The binder covers a mostly helical face of an anti-sigma factor antagonist from Alphaproteobacteria, where leucines, valines and methionine form a nonpolar patch bordered by serines and basic side chains. The structures and binding outcomes described here are all computed, and none has been measured.

Target sequence: MNMTEEMRGEVLVLRLAEARLDASKAPALREELIRRVEAGHDRIVLDLSATEFMDSSGLGALVSGLKRMGARGTLAIAGAQGAVARLFQLTRMDRVFALHPSTDAALAQFGV

Starting 81-residue minibinder: MDEELERFFEEFKREFKEANESGDLEAAVNLFHLLVILFDASDPSDPEFNEFLAELAIWFVRNISIDREDFFEAVRERLAQ

Predicted structure:
Amino acid sequence: MNMTEEMRGEVLVLRLAEARLDASKAPALREELIRRVEAGHDRIVLDLSATEFMDSSGLGALVSGLKRMGARGTLAIAGAQGAVARLFQLTRMDRVFALHPSTDAALAQFGV
Amino acid sequence: MDEELERFFEEFKREFKEANESGDLEAAVNLFHLLVILFDASDPSDPEFNEFLAELAIWFVRNISIDREDFFEAVRERLAQ
């Protein structure tokens, strides 16, 4: 899976470099998110700015990561645009996820 | 009815049919988990969305052909994590 990671203070930034987040990529993303949550990361920014398409499989992967993190952690979504941003709104998942226009905006919310 | 929301639910159904017909238990469970979370996020103030969810849930139950025992065991394991 094309993804980079970086620590910014105590926040883990994951930048997805996949244009499509669908059934072919969703299992790998879910595994990567859960692994980091289980390693103790409780403040994660997932940058989706390179992603042009996401479907229910991709959304399910994000939900799995969020639920594994639980109430004490935060999974922030950064850079969702176009069809991806509309999918969050359409499914009311903008009520569930903390959405930010950029990674920098998300980091500002964490005080970084 | 919101045409984009209808299209999303039709796509959900298509993905589930493909997973179900191929016996891809993990994909089917992942889609069910998403359905559960959509219900979790639902709000009484959004009756149109809730009506779509109810219809989808009924459709889901009527259209699963994977062995129900295997499916619900996998669901229980996922939700226990």

Each variant is built on the best design so far, the working design, and compared with it. Swaps are always in the binder.

## F8H and F49M

F8, on the binder's first helix, lies against target S56, L87, L90 and T91, while F49, on the third, meets target T91 and R92. Swapping both is predicted to diminish binding. The variant has no reliable placement on the target. Histidine is more polar and methionine more flexible than phenylalanine, so either could be responsible.

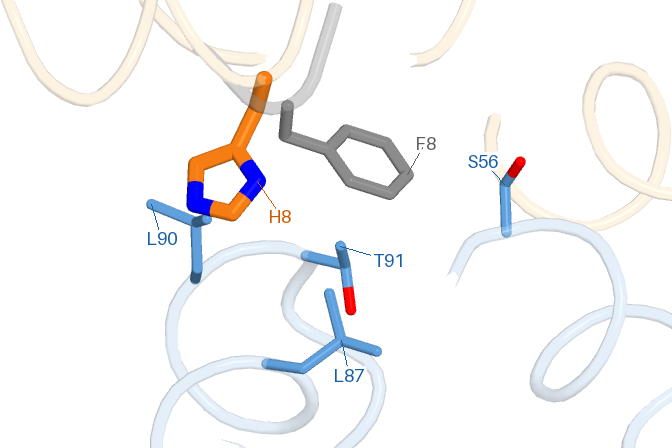
F8H overlaid on the earlier design's pose near target S56, L87, L90 and T91, with the old side chain gray, the new one orange and target residues blue. These views use one predicted model apiece and draw its polar contacts as dashes; the text counts only contacts that most of the models share.

## L34N

L34, on the second helix, rests against target S56 and L59. Asparagine here is predicted to diminish binding. The model cannot dock it convincingly, probably because an amide beside the target's leucine gives up water without finding hydrogen-bond partners.

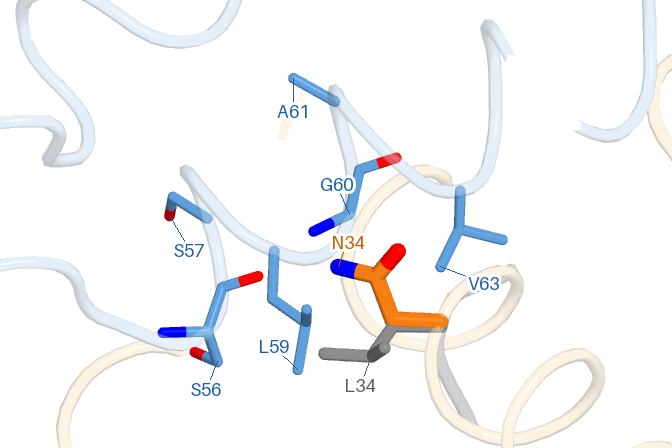
L34N overlaid on the earlier pose, near target S56, L59, G60 and V63.

## R7E

R7 sits on the first helix without a lasting target contact. Reversing its charge is predicted to boost binding, and R7E enters the working design. E7 also stays clear of the target, but binder E11, a turn away, now hydrogen-bonds to target S56, including its backbone. The benefit looks indirect: perhaps the arginine had been drawing E11 away.

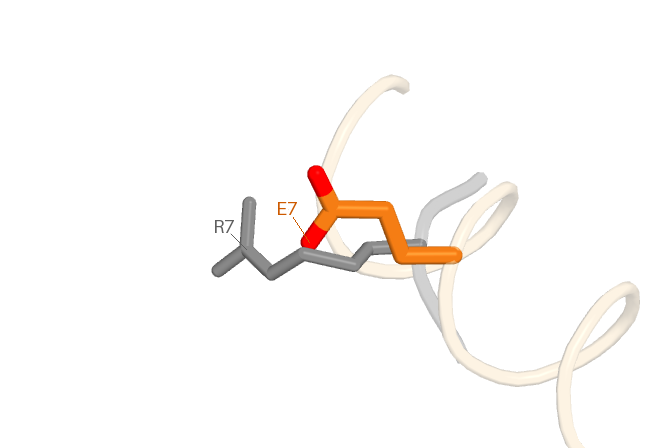
R7E, with no target residue near enough to draw.

## F8W and F12D

F8 now contacts target S56, L87 and T91, and F12, one turn along, also meets that serine. The prediction is sharply diminished binding. No dependable complex emerges. Tryptophan may be too bulky, or aspartate may be unwelcome near target D55; the pair cannot tell us which.

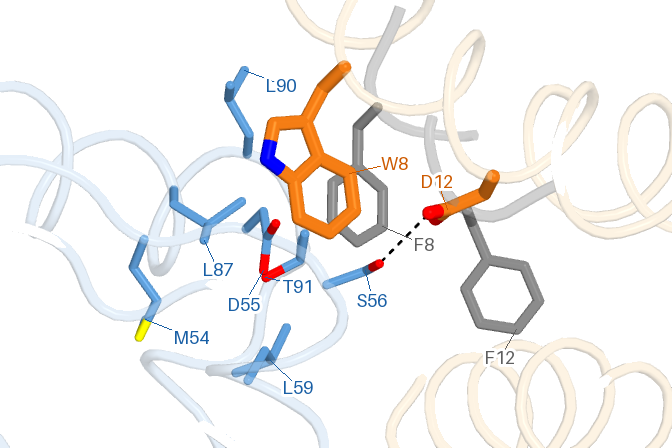
F8W and F12D, with target D55, S56, L59, L87 and T91.

## Q81E

Q81, the binder's last residue, only grazes target R68. Glutamate leaves predicted binding essentially unchanged, and the working design keeps its glutamine. E81 does lean on R68 and forms a salt bridge with target R30, but an exposed ion pair at a chain end may barely repay the water it displaces.

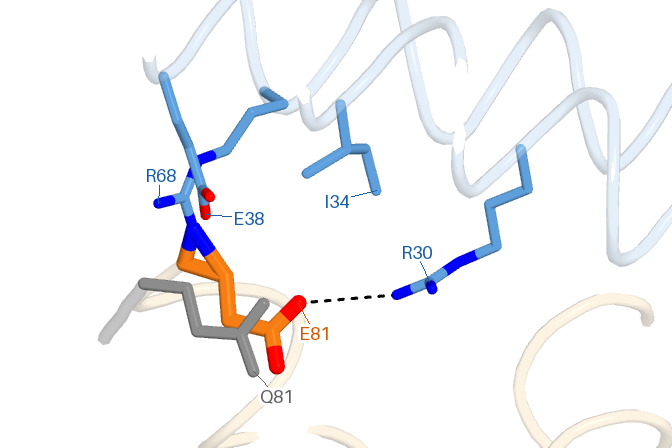
Q81E, with target R30 and R68.

## E4S

Near the start of the first helix, E4 forms a salt bridge with target R86 and lies along target L90. Serine is predicted to diminish binding greatly. The binder's position becomes uncertain, plausibly because serine offers neither the charge for the arginine nor the length to cover the leucine.

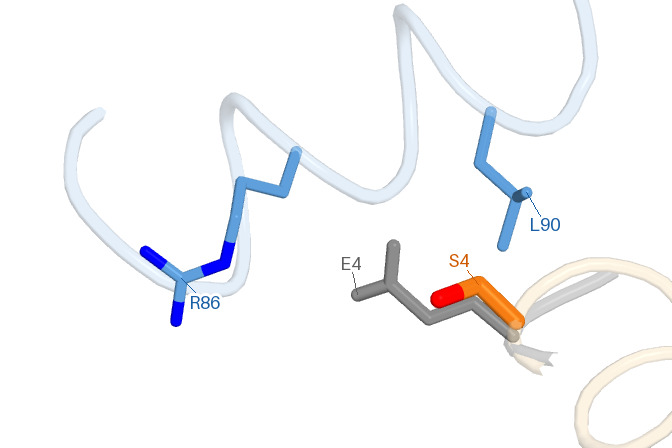
E4S, with target R86 and L90.

## L38V

L38 reaches from the second helix to target T91. With valine, predicted binding is much diminished. The model settles on no clear arrangement. Valine is nonpolar too, but shorter and branched next to the backbone, so reach and shape seem to matter.

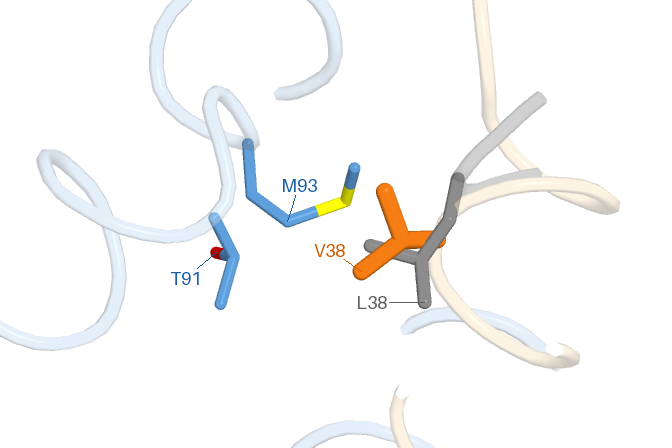
L38V, with target T91 and M93.

## N30G and F49A

Binder N30, on the second helix, hydrogen-bonds to target S64 and the backbone of target S57, and touches target G60. F49 covers target T91 and R92. Trimming both is predicted to diminish binding severely. No trustworthy complex remains. Lost hydrogen bonds, a helix loosened by glycine and the missing ring could each contribute.

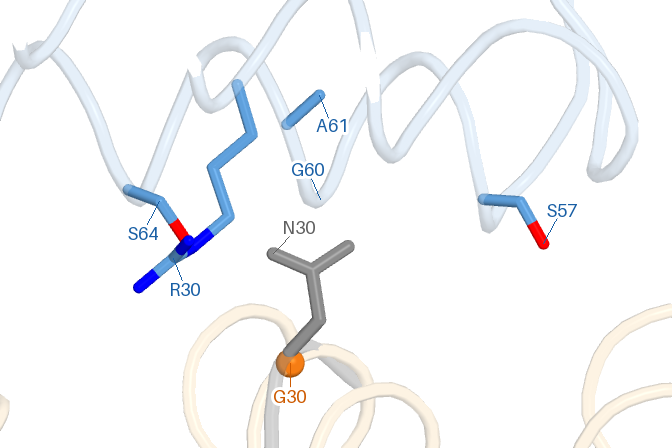
N30G overlaid on the earlier pose, near target S57, G60 and S64.

## H33F and V36N

Both positions lie on the second helix, where H33 brushes target V63 and S64 and V36 has no persistent target contact. Together the swaps are predicted to boost binding, so both are kept. F33 lies against target K67, N36 stays off the target, and binder E4 fits more closely against target R86. A ring along the lysine's hydrocarbon stem is an appealing explanation, though neither swap is tested alone.

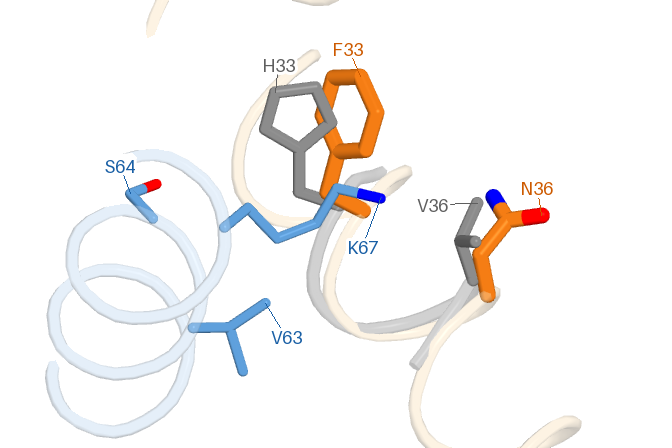
H33F and V36N, with target V63, S64 and K67.

## I37Y and Q81E

I37, on the second helix, contacts target V63, M93 and V96, and Q81 still just skims target R68. This variant is predicted to boost binding substantially and becomes the working design. Y37 keeps the isoleucine's partners and also reaches target L66 and K67, while E81 rests on R68. Since Q81E alone made little difference on an earlier design, the likelier source is the tyrosine, filling more of this nonpolar patch.

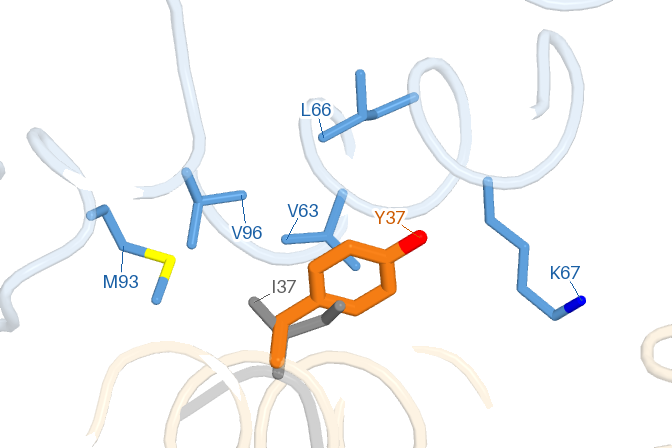
I37Y, with target V63, L66, K67, M93 and V96.

## F8L and N30S

F8 by now touches target L59 as well as S56, L87 and T91, and binder N30 hydrogen-bonds to target R30 and S64. Predicted binding is steeply diminished when both are swapped. The docking is too uncertain to read. Leucine may not reproduce the ring's flat face, and serine may fall short of the asparagine's partners, but their effects cannot be separated.

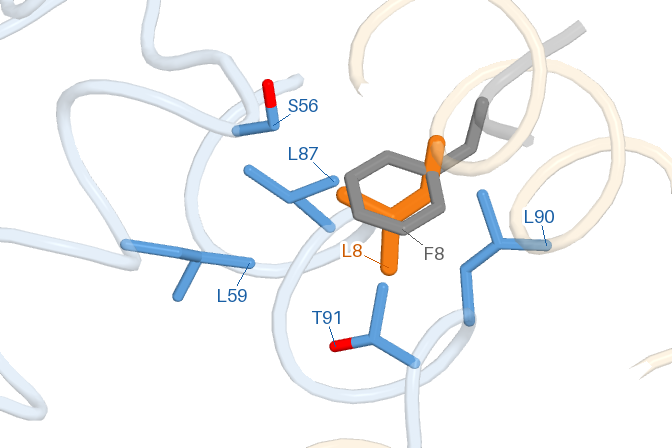
F8L overlaid on the earlier pose, near target S56, L59, L87 and T91.

## L38V beside Y37

In the current working design, L38 contacts both T91 and M93 of the target. Valine is again predicted to diminish binding greatly. This time the contacts are readable: V38 keeps M93 but loses T91, and binder F8 leaves target L59. A new salt bridge from binder D43 to target R95 apparently cannot make up for the looser fit.

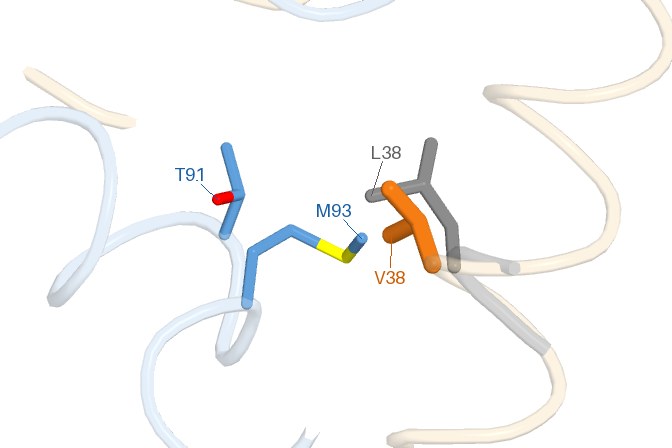
L38V, with target T91 and M93.

## L31I and F32M

On the second helix, L31 touches target S56, while F32 makes no consistent target contact. The pair is predicted to diminish binding markedly. Neither new side chain holds onto the target. Binder E11 eases off target S56, binder N30 loses its hydrogen bond to target R30, and binder R78 loses its bond to target S64, although binder D46 gains a salt bridge with target R95. Either swap might have shifted how the helix sits.

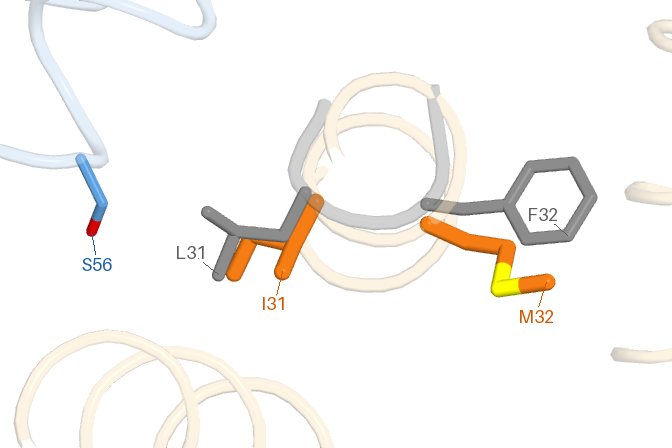
L31I and F32M, with target S56.

## E4D and L38V

E4 engages target R86 and L90, and L38 spans target T91 and M93. Shortening both is predicted to diminish binding drastically. The model finds no convincing complex. L38V is costly enough alone that we learn little about whether aspartate could serve at position 4.

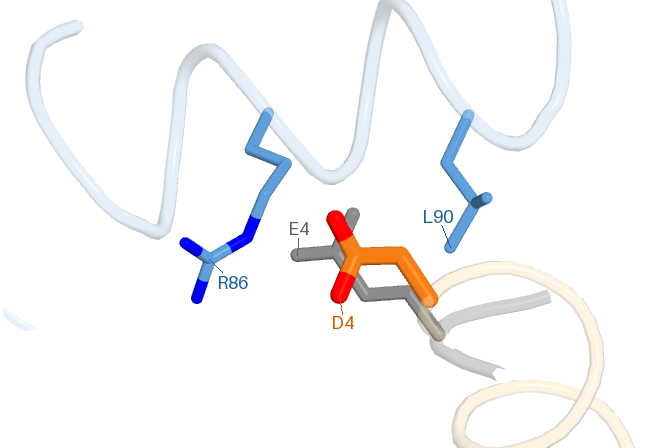
E4D, with target R86 and L90.

## L38Y and R78N

L38 sits on target T91 and M93. R78, on the fourth helix, lies against target R30 despite their like charges and hydrogen-bonds to target S64 and, through a backbone bond, K67. The result is strongly diminished predicted binding. Y38 keeps both partners, but N78 retains only the backbone bond. Binder E11 and E81 ease off target S56 and R68, while binder F8 and D46 pick up target D55 and R95. Tyrosine may crowd the site, or the arginine's reach may be missed.

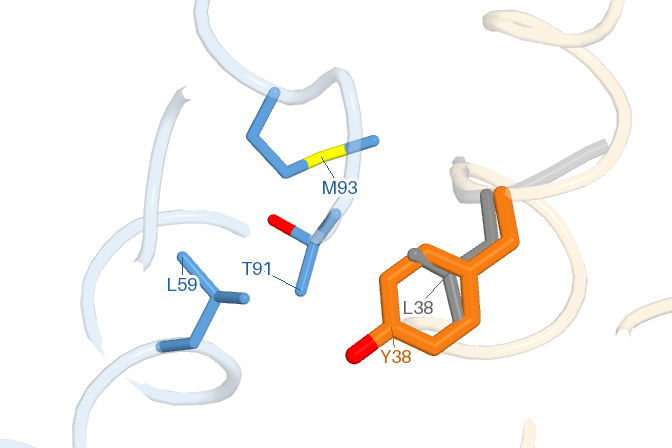
L38Y, with target L59, T91 and M93.

## L31I

Here L31, which leans on target S56, is swapped by itself. Isoleucine is predicted to diminish binding by a wide margin. I31 loses the serine, and binder D46 again pairs with target R95 without rescuing the design. This swap could therefore account for the earlier loss without F32M. The two side chains are isomers, so the position of the branch is probably what counts.

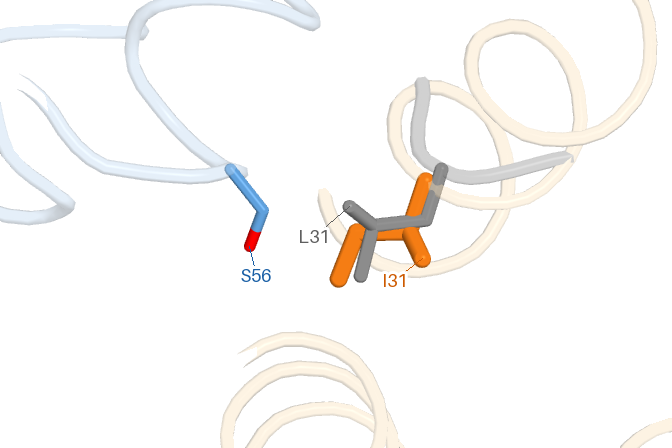
L31I, with target S56.

## R62K

R62, on the third helix, has no stable target contact. Lysine makes no appreciable difference to predicted binding and is not adopted. It too stays off the target and keeps the charge, so there is presumably little for the interface to notice.

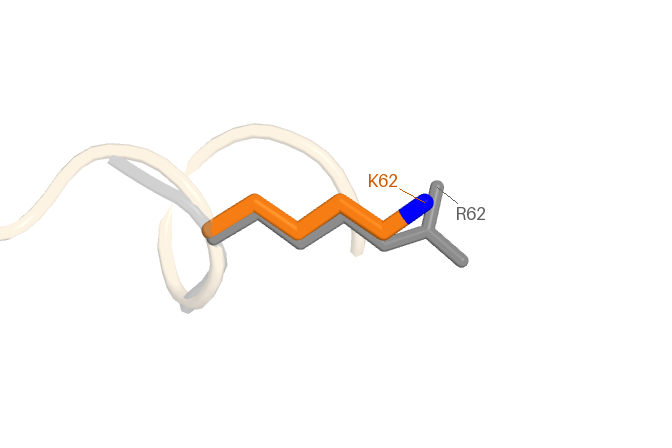
R62K, with no target residue near enough to draw.

## E26L and L31P

E26, early in the second helix, forms a salt bridge with target R30, and L31 meets target S56. These swaps are predicted to diminish binding heavily. The binder cannot be placed with any assurance. Leucine removes the charge pairing, and proline probably distorts the helix while replacing a sensitive leucine; either might suffice.

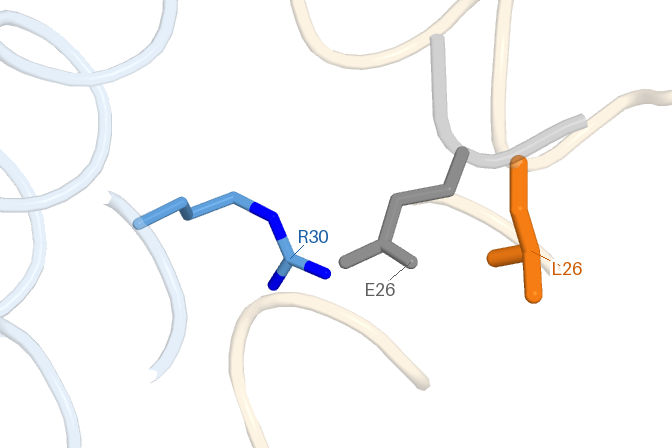
E26L, with target R30.

## What this target wants

The best design overall carries R7E, H33F, V36N, I37Y and Q81E. It has a confidently modelled interface and is predicted to bind far better than the starting design.

Final sequence: MDEELEEFFEEFKREFKEANESGDLEAAVNLFFLLNYLFDASDPSDPEFNEFLAELAIWFVRNISIDREDFFEAVRERLAE

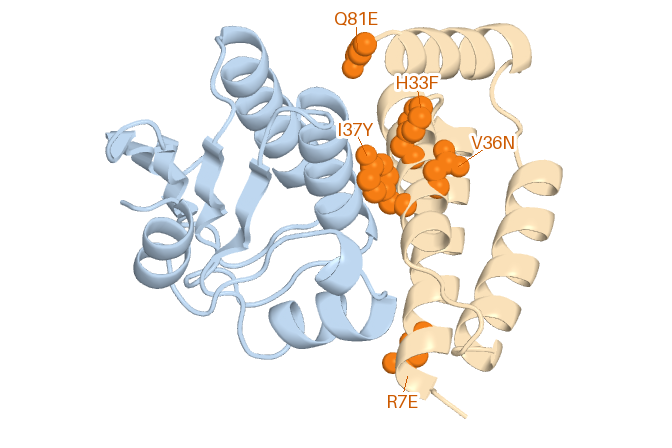
The final complex, with the target pale blue, the binder pale orange and side chains that differ from the start as orange spheres.

The predictions favor a closely fitted nonpolar core on the binder's second helix: leucine at 31 against target S56, at 34 against target L59, and at 38 against target T91 and M93. They also favor tyrosine at 37, spread across target V63, L66, K67, M93 and V96, and probably phenylalanine at 33. Binder F8, F12 and F49 appear worth keeping, though they were only swapped in pairs.

Around that core, the predictions favor glutamate at 4 for target R86 and L90, and at 7, where it may free binder E11 to bond with target S56. Binder E26, N30 and R78 make polar contacts that seem sensible to preserve, again on evidence from paired swaps.

The changes to avoid are a polar amide at 34, a short neutral residue at 4, and branching next to the backbone at 31 or 38. Extra salt bridges at the rim are not predicted to make up for a poorer fit in the core.